Engineer: The target is an HdeA/HdeB family protein from Paraburkholderia, or possibly one domain of it.

Target sequence: MTHMFRRWLGVLAIATAVNCPDVAHATTAMGVPSCGQWIARKNSVSDKATSESWLLGYLSGLATGTRVDILRDTDYDSLIAWMDNYCNTHPLERVSGGAAQLYIELQGRVPK

Starting minibinder: DFEDFVHKELEEDVSEETRNRIFELYVELLKKSGFSEDEIAILARNFAFYLQGIFEVFKMKAAQ

Predicted complex (target, then binder):
């Protein structure tokens, strides 16, 4: 399962830095979905795809940043269901707050 | 590899400026790789989500 998440990360090699304000704004504009947006995502195929890709990307980034494979024994539907439950009880929160709590739970499940 | 580059850059300077520079480098790589504009938009978006997760880890480390 985690191999699927890592595969969409796999485009690379090194390039010269380019100062581009539009690219920087694109990064900021792709910010954290709210729990309201998360709950409402089911109303649009596009919103569903974007919000769920955000969660999976963000969790993959947490795994890379910590160098702990927190996604090793997880599946897509379980992560989505977990976030549904979180946002239903925290409608004023951002999905990143839920993702941090999910990360802690996943990290506690990694065998050592 | 690129993950090691990202780690090294954020170890040196945990800032939005560094995060944005890393993002811009990745986008320039995509442009040189022959992807269509639609493919670049999707890959860049997904990388931004990924990079935000990495950046959050480094912010937490800096805050102790």
């Amino acid at each position: 399962m985690t191999h699927m998440f890592r595969r969409w990360l796999g485009v690379l090699a090194i390039a010269t830095a380019v100062n581009c304000p539009d690219v920087a704004h694109a990064t900021t504009a792709m910010g954290v979905p709210s729990c309201g947006q998360w709950i409402a995502r089911k109303n649009s195929v596009s919103d569903k795809a974007t919000s769920e890709s955000w969660l999976l990307g963000y969790l993959s980034g947490l795994a890379t940043g910590t160098r702990v494979d927190i996604l090793r024994d997880t599946d897509y539907d379980s992560l989505i269901a977990w976030m549904d439950n979180y946002c239903n009880t925290h409608p004023l929160e951002r999905v990143s707050g839920g993702a941090a709590q999910l990360y802690i739970e996943l990290q506690g499940r990694v065998p050592k | 590899d690129f993950e090691d580059f990202v780690h090294k850059e954020l170890e040196e300077d945990v800032s939005e400026e560094t995060r944005n520079r890393i993002f811009e480098l990745y986008v320039e790589l995509l442009k040189k790789s022959g992807f269509s504009e639609d493919e670049i938009a999707i890959l860049a978006r997904n990388f931004a989500f990924y990079l935000q997760g990495i950046f959050e880890v480094f912010k937490m480390k800096a805050a102790q």

Analyst: Every structure and binding outcome here is a computed prediction, with no experimental measurement behind it.

Engineer: Is predicted binding worse or better with Leu29Tyr and Val57Leu?

Analyst: Far worse, with no reliable placement of the binder. Its Leu29, in helix 2, has no steady target contact, while Val57, in helix 3, rests on the target's Leu62, Gly65 and Thr66. A longer leucine may crowd that spot, but the tyrosine could also be responsible. The starting sequence remains the working design.

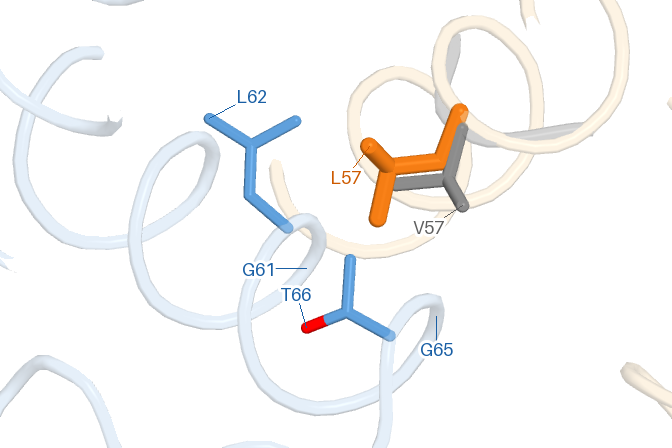
Val57Leu laid onto the earlier pose near target Leu62, Gly65 and Thr66, with the old side chain gray, the new one orange and target residues blue. Each close-up shows one of several predicted models, with close polar atoms joined by dashes; the text follows the consensus of the predictions, so the two can differ.

Engineer: For the variant with Leu25Met and Tyr26Lys, which way does predicted binding move?

Analyst: Sharply downward, and the pose becomes uncertain. In the binder's helix 2, Leu25 makes no lasting target contact and Tyr26 only grazes the target's Leu9, so the contacts don't explain it. Trading an aromatic ring for a charge might unsettle the binder's own fold.

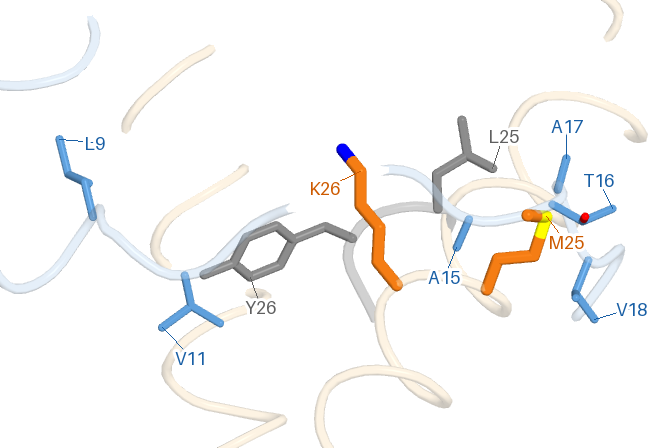
Tyr26Lys and Leu25Met laid onto the earlier pose, near target Leu9, Val11 and Ala15 to Val18.

Engineer: Up, down or flat: expected binding after Lys61Met?

Analyst: Far down, with no dependable pose. Lys61, near the end of the binder's helix 3, just brushes the target's Gly65. Methionine keeps much of the length and removes the charge, but so faint a contact doesn't account for the drop.

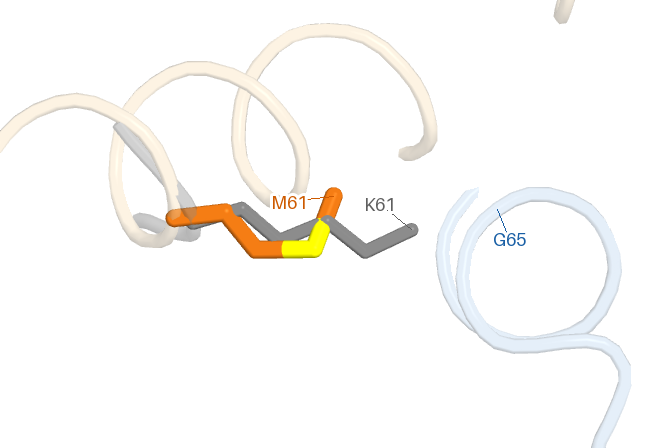
Lys61Met laid onto the earlier pose beside target Gly65.

Engineer: Does Ile54Phe make modelled binding worse or better?

Analyst: Much worse. The binder's Ile54, in helix 3, lies against Gly61 and Thr64 on a target helix, and with phenylalanine no convincing complex emerges. Glycine has no side chain, so a partner helix can come very close. A bulky ring probably obstructs that approach.

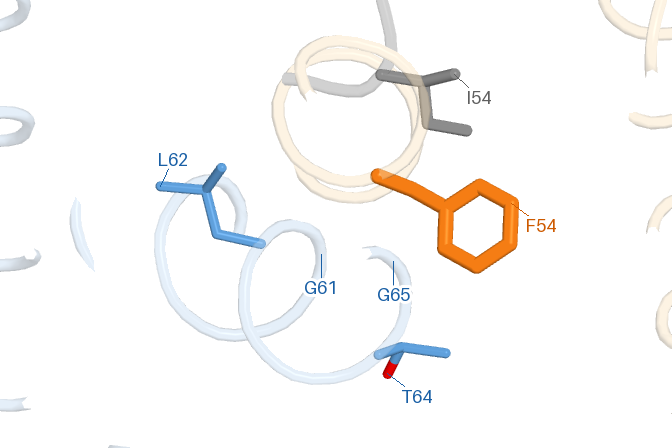
Ile54Phe with target Gly61, Leu62, Thr64 and Gly65.

Engineer: What is the direction of any predicted change with Asp1Ser and Asp38Glu?

Analyst: Upward, and this becomes the working design. Neither binder position, 1 at the chain's start or 38 in helix 3, touches the target steadily before or after. The pose shifts, and the binder's Phe23 leaves the target's Val23. The contacts don't explain the gain, and neither edit can be credited alone.

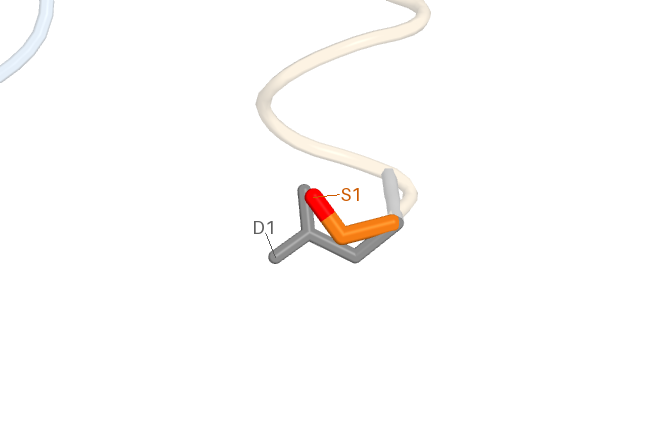
Asp1Ser, with the old binder laid onto the new pose and no target residue close enough to draw.

Engineer: Is predicted binding up, down or flat after Glu3His and Phe58Ser?

Analyst: Down steeply, leaving no trustworthy pose. The binder's Glu3, in helix 1, leans on the target's Thr64, and its Phe58, in helix 3, skims the target's Gly65. Serine gives up a large hydrophobic group that may brace the binder, but the histidine's effect can't be separated from that.

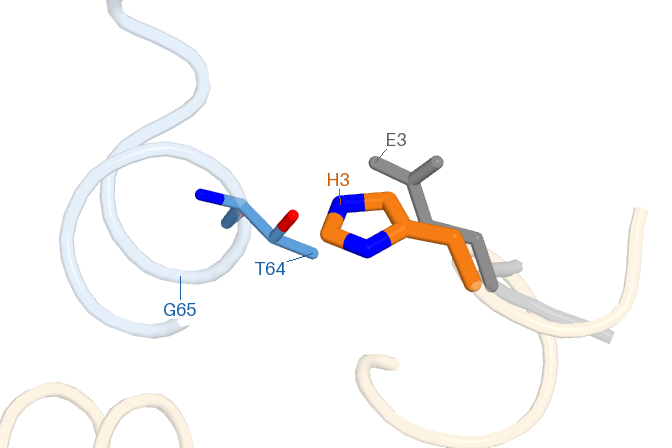
Glu3His laid onto the earlier pose near target Thr64 and Gly65.

Engineer: Should we expect worse or better binding with Arg19Phe?

Analyst: Better. Arg19, in the binder's helix 2, hardly reaches the target's Thr28, whereas phenylalanine covers Ala26, Thr27 and Thr28 of that loop. The binder's Glu16 also gains a hydrogen bond to Thr28, and its Phe23 settles against the target's Val23 and His25. A flat ring seems to suit these small, uncharged loop residues better than a flexible, charged chain. Phe19 joins the working design.

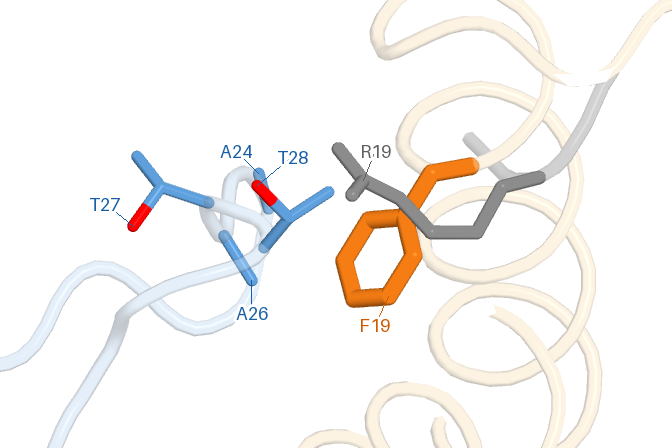
Arg19Phe with target Ala24, Ala26, Thr27 and Thr28.

Engineer: For Glu16Asp, in which direction does modelled binding go?

Analyst: Downward, by a lot. Glu16, in the binder's helix 2, both hydrogen-bonds to the target's Thr28 and nestles against it. Aspartate keeps the bond but loses the packing, and the binder's Phe23 loses the target's His25. The charge is unchanged, so glutamate's extra carbon probably matters for reach and fit.

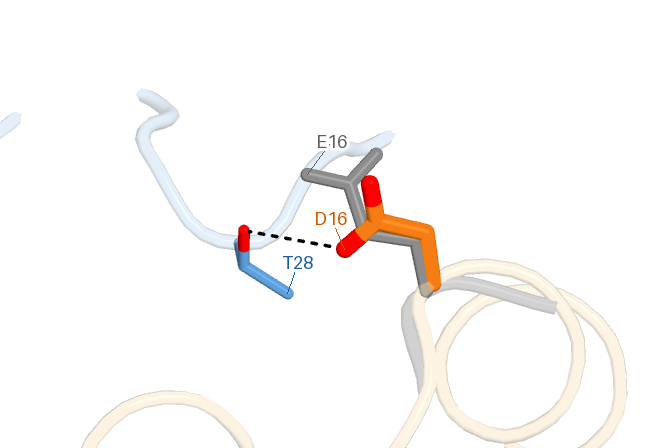
Glu16Asp beside target Thr28, with the old binder laid onto the new pose.

Engineer: Up, down or flat for predicted binding after Ile54His?

Analyst: Far down, without a credible pose. In the working design, Ile54 sits against the target's Gly61 and Thr64, close enough for a hydrogen bond between its backbone and that of Gly61. Polar histidine and nonpolar phenylalanine both fare badly, which suggests that a ring is the wrong shape for this tight spot.

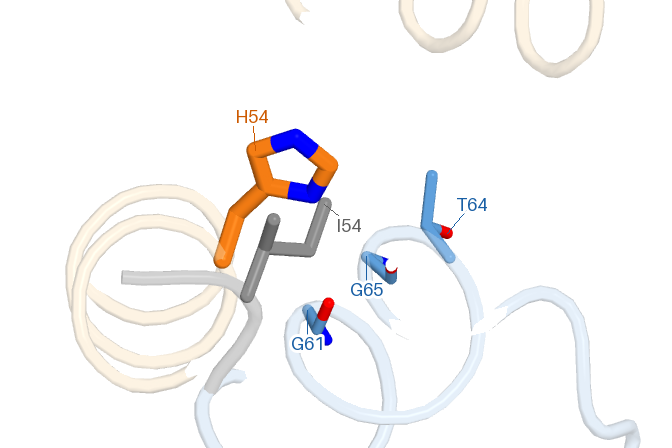
Ile54His with target Gly61, Thr64 and Gly65.

Engineer: Is binding predicted to be worse or better with Gln52Trp?

Analyst: Far worse. From the binder's helix 3, Gln52 hydrogen-bonds to the target's Trp54 and to the backbone of Thr27 and Met30, while touching Thr28 and Tyr58. Tryptophan keeps only Tyr58. The pose shifts, costing binder Glu16 its bond to Thr28 and binder Phe19 its hold on Ala26 and Thr27. Glutamine's amide both donates and accepts hydrogen bonds, apparently bridging the target's loop and helix as tryptophan cannot.

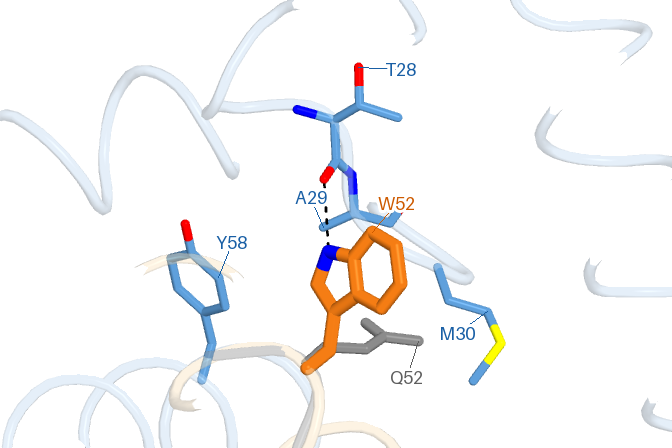
Gln52Trp near target Thr28, Ala29, Met30 and Tyr58, with the old binder laid onto the new pose.

Engineer: Which way does expected binding change for the Phe49Leu variant?

Analyst: Strongly downward, and the binder has no clear placement. Its Phe49, in helix 3, spreads over the target's Ser53, Trp54 and Gly57. Leucine is also hydrophobic, but smaller and not flat, so it likely underfills the space beside the tryptophan and above the glycine.

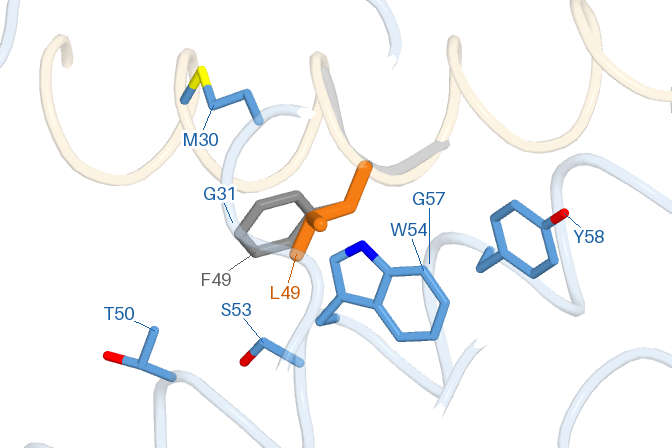
Phe49Leu laid onto the earlier pose near target Met30, Ser53, Trp54 and Gly57.

Engineer: After Asn46Met, is modelled binding up, down or flat?

Analyst: Down. Asn46, in the binder's helix 3, only grazes the target's Ser53. Methionine meets Phe5, Trp8, Leu9 and Leu12 in the target's hydrophobic N-terminal stretch, and the binder's His7 gains a hydrogen bond to the backbone of target Gly65. However, the binder's Arg45 loses its bond to target Thr50. The added contacts seem not to compensate for disturbing the existing site.

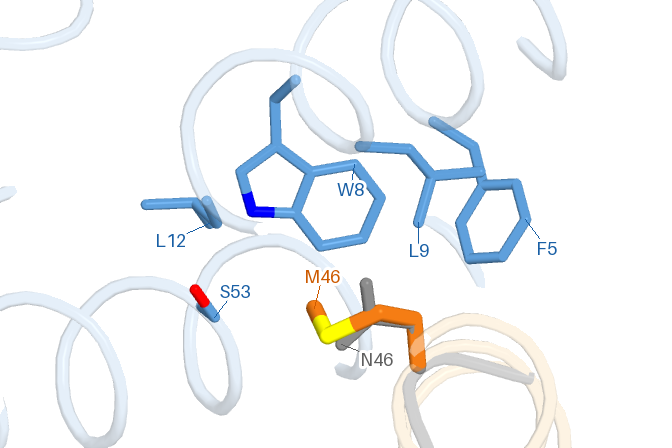
Asn46Met with target Phe5, Trp8, Leu9, Leu12 and Ser53, with the old binder laid onto the new pose.

Engineer: Worse or better predicted binding with Tyr50Leu?

Analyst: Much worse, with no well-defined complex. Tyr50, in the binder's helix 3, lies along the target's Ser60, Gly61 and Thr64 and hydrogen-bonds to Thr64. Leucine has neither the broad ring nor a polar group, and either loss could matter on this shallow, partly polar surface.

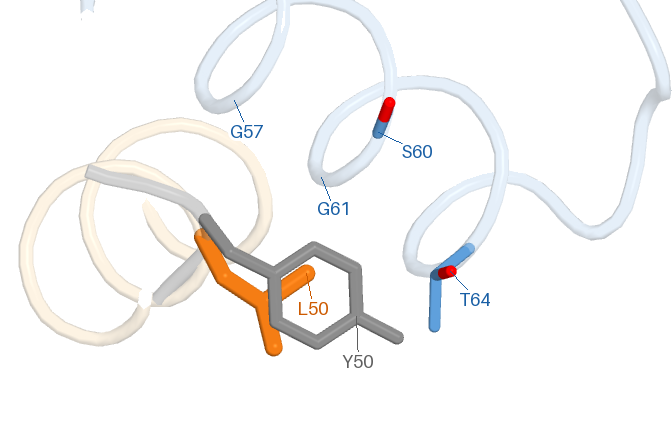
Tyr50Leu laid onto the earlier pose near target Gly57, Ser60, Gly61 and Thr64.

Engineer: For Arg45Glu, what direction does predicted binding take?

Analyst: Downward. Arg45, in the binder's helix 3, rests on the target's Met30 and hydrogen-bonds to its Thr50. The shorter, oppositely charged glutamate loses that bond and scarcely meets Met30. Binder Gln52 gains a bond to the backbone of target Thr28, but binder Phe23 loses target His25. Arginine's long chain and hydrogen-donating tip seem the better match.

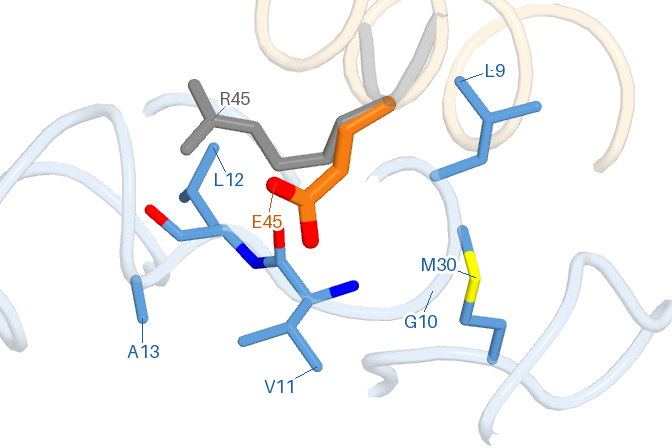
Arg45Glu near target Met30 and Leu9 to Ala13, with the old binder laid onto the new pose.

Engineer: Up, down or flat: expected binding after Asp4Thr and Phe23Leu?

Analyst: Far down. The binder's Asp4, in helix 1, forms a salt bridge with the target's Arg67, and its Phe23, in helix 2, covers the target loop from Val23 to Ala26. Neither replacement keeps a steady contact. The pose moves, and binder Glu16 and Phe19 lose part of their grip on the loop. Losing the ring may loosen that region, though the edits aren't separated.

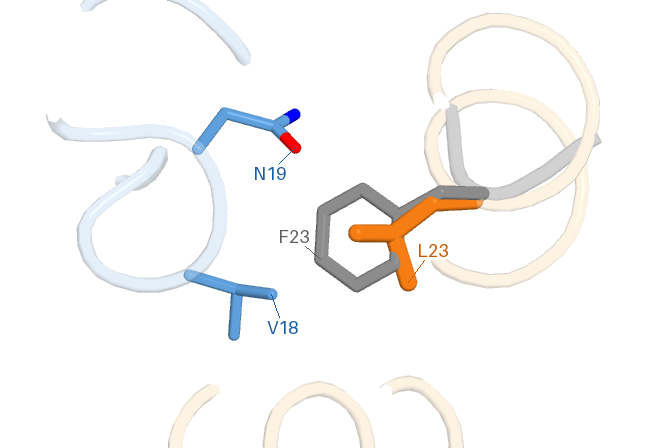
Phe23Leu with target Val18 and Asn19, with the old binder laid onto the new pose.

Engineer: Does Ala41Gly leave modelled binding worse or better?

Analyst: Neither; it is about the same. Ala41, in the binder's helix 3, lightly touches the target's Val23, and glycine is just as faintly in contact with Cys20, Pro21 and Val23. The methyl group appears to add little here. The working design keeps alanine.

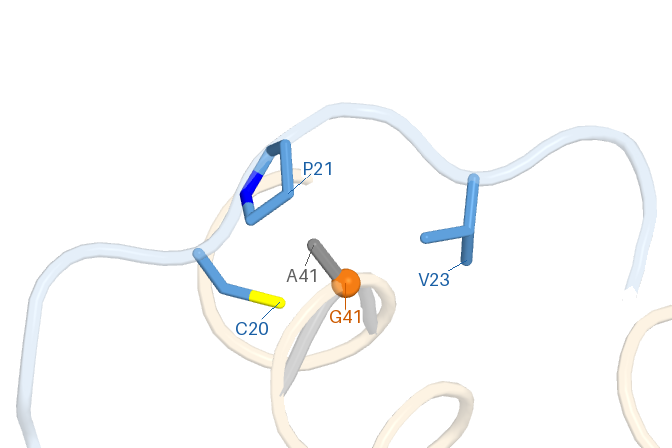
Ala41Gly near target Cys20, Pro21 and Val23, with the old binder laid onto the new pose.

Engineer: With Arg45Ala and Tyr50Trp together, which way does predicted binding go?

Analyst: Downward. The binder's Trp50 preserves tyrosine's packing on target Ser60, Gly61 and Thr64, and the bond to Thr64, but Ala45 gives up target Met30 and Thr50. The pose shifts, breaking binder Asp4's salt bridge and loosening binder Phe19 and Phe23 from the loop. Losing arginine is a plausible cause, as with Arg45Glu, but the larger ring could contribute.

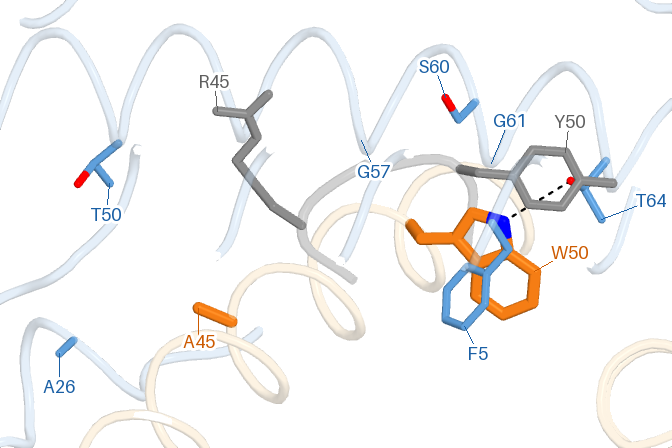
Tyr50Trp and Arg45Ala, with target residues including Thr50, Gly57, Ser60, Gly61 and Thr64.

Engineer: Is computed binding up, down or flat after His7Phe and Phe23Tyr?

Analyst: Up, and both edits enter the working design. In the binder's helix 1, Phe7 keeps histidine's packing on target Thr64, Gly65 and Arg67, without its hydrogen bond to the Thr64 backbone. Binder Tyr23 still covers target Val23, His25 and Ala26, lets go of Ala24, and adds a hydrogen bond to the Val23 backbone. Binder Glu16 gains one to the backbone of target Thr28, while Asp4's salt bridge with Arg67 disappears. Firmer anchoring of the loop may outweigh the losses, but neither edit can take sole credit.

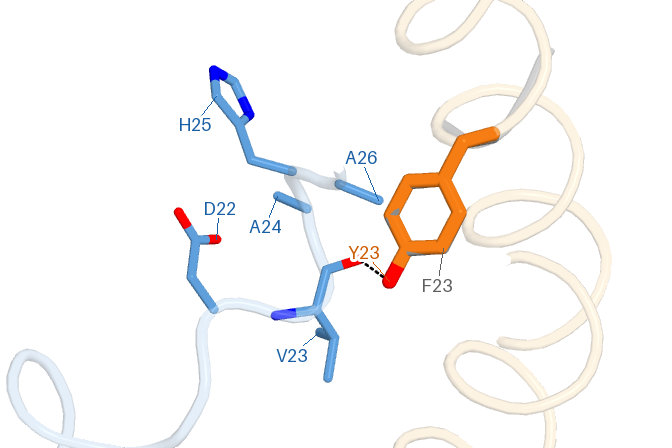
Phe23Tyr with target Asp22, Val23, Ala24, His25 and Ala26.

Engineer: Is predicted binding worse or better with Tyr23Arg?

Analyst: Far worse. Arginine abandons tyrosine's contacts with target Val23, His25 and Ala26, including the backbone bond, and lands on Met30 instead. The pose shifts, and the binder's Glu16 loses its packing and hydrogen bonds with target Thr28. Alongside the variant carrying Leu23, this suggests that the loop needs an aromatic ring here.

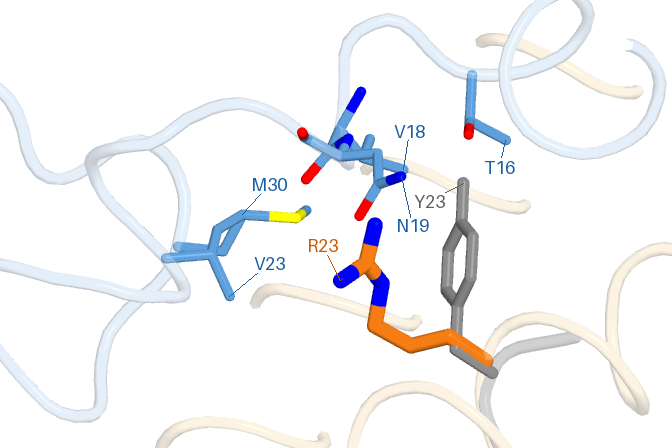
Tyr23Arg near target Val18, Asn19, Val23 and Met30, with the old binder laid onto the new pose.

Engineer: Which design comes out best overall?

Analyst: The working design carrying Asp1Ser, His7Phe, Arg19Phe, Phe23Tyr and Asp38Glu. It is predicted to bind far better than the start, with a confidently modelled interface.

Its sequence is: SFEDFVFKELEEDVSEETFNRIYELYVELLKKSGFSEEEIAILARNFAFYLQGIFEVFKMKAAQ

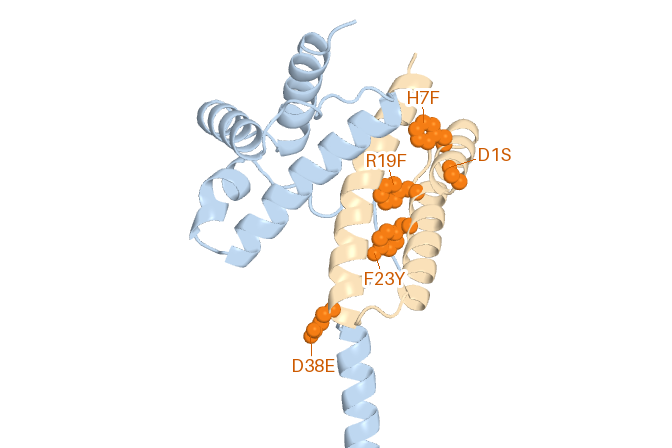
The whole final complex, with the target pale blue, the binder pale orange and side chains that differ from the start as orange spheres.

Engineer: What does this target want from a binder?

Analyst: The predictions favor gripping two surfaces. The target's glycine-rich helix, around Ser53 to Thr66, takes the binder's helix 3: a broad ring at 49, a ring that can hydrogen-bond at 50, and compact branched side chains at 54 and probably 57. The binder's Phe7 covers the end of that helix, and the salt bridge to target Arg67 appears dispensable.

The target's loop from Val23 to Met30 favors aromatic rings at binder positions 19 and 23, and a full-length glutamate at 16. Binder Gln52 and Arg45 link that loop to the target's helical region through packing and hydrogen bonds.

The predictions argue against rings at binder position 54, leucine at 49 or 50, tryptophan at 52, arginine at 23, shortening Glu16 or Arg45, and reaching for the target's N-terminal stretch with methionine at 46. They also favor caution with residues that hardly meet the target, such as binder Lys61, where a single edit can cost the whole pose.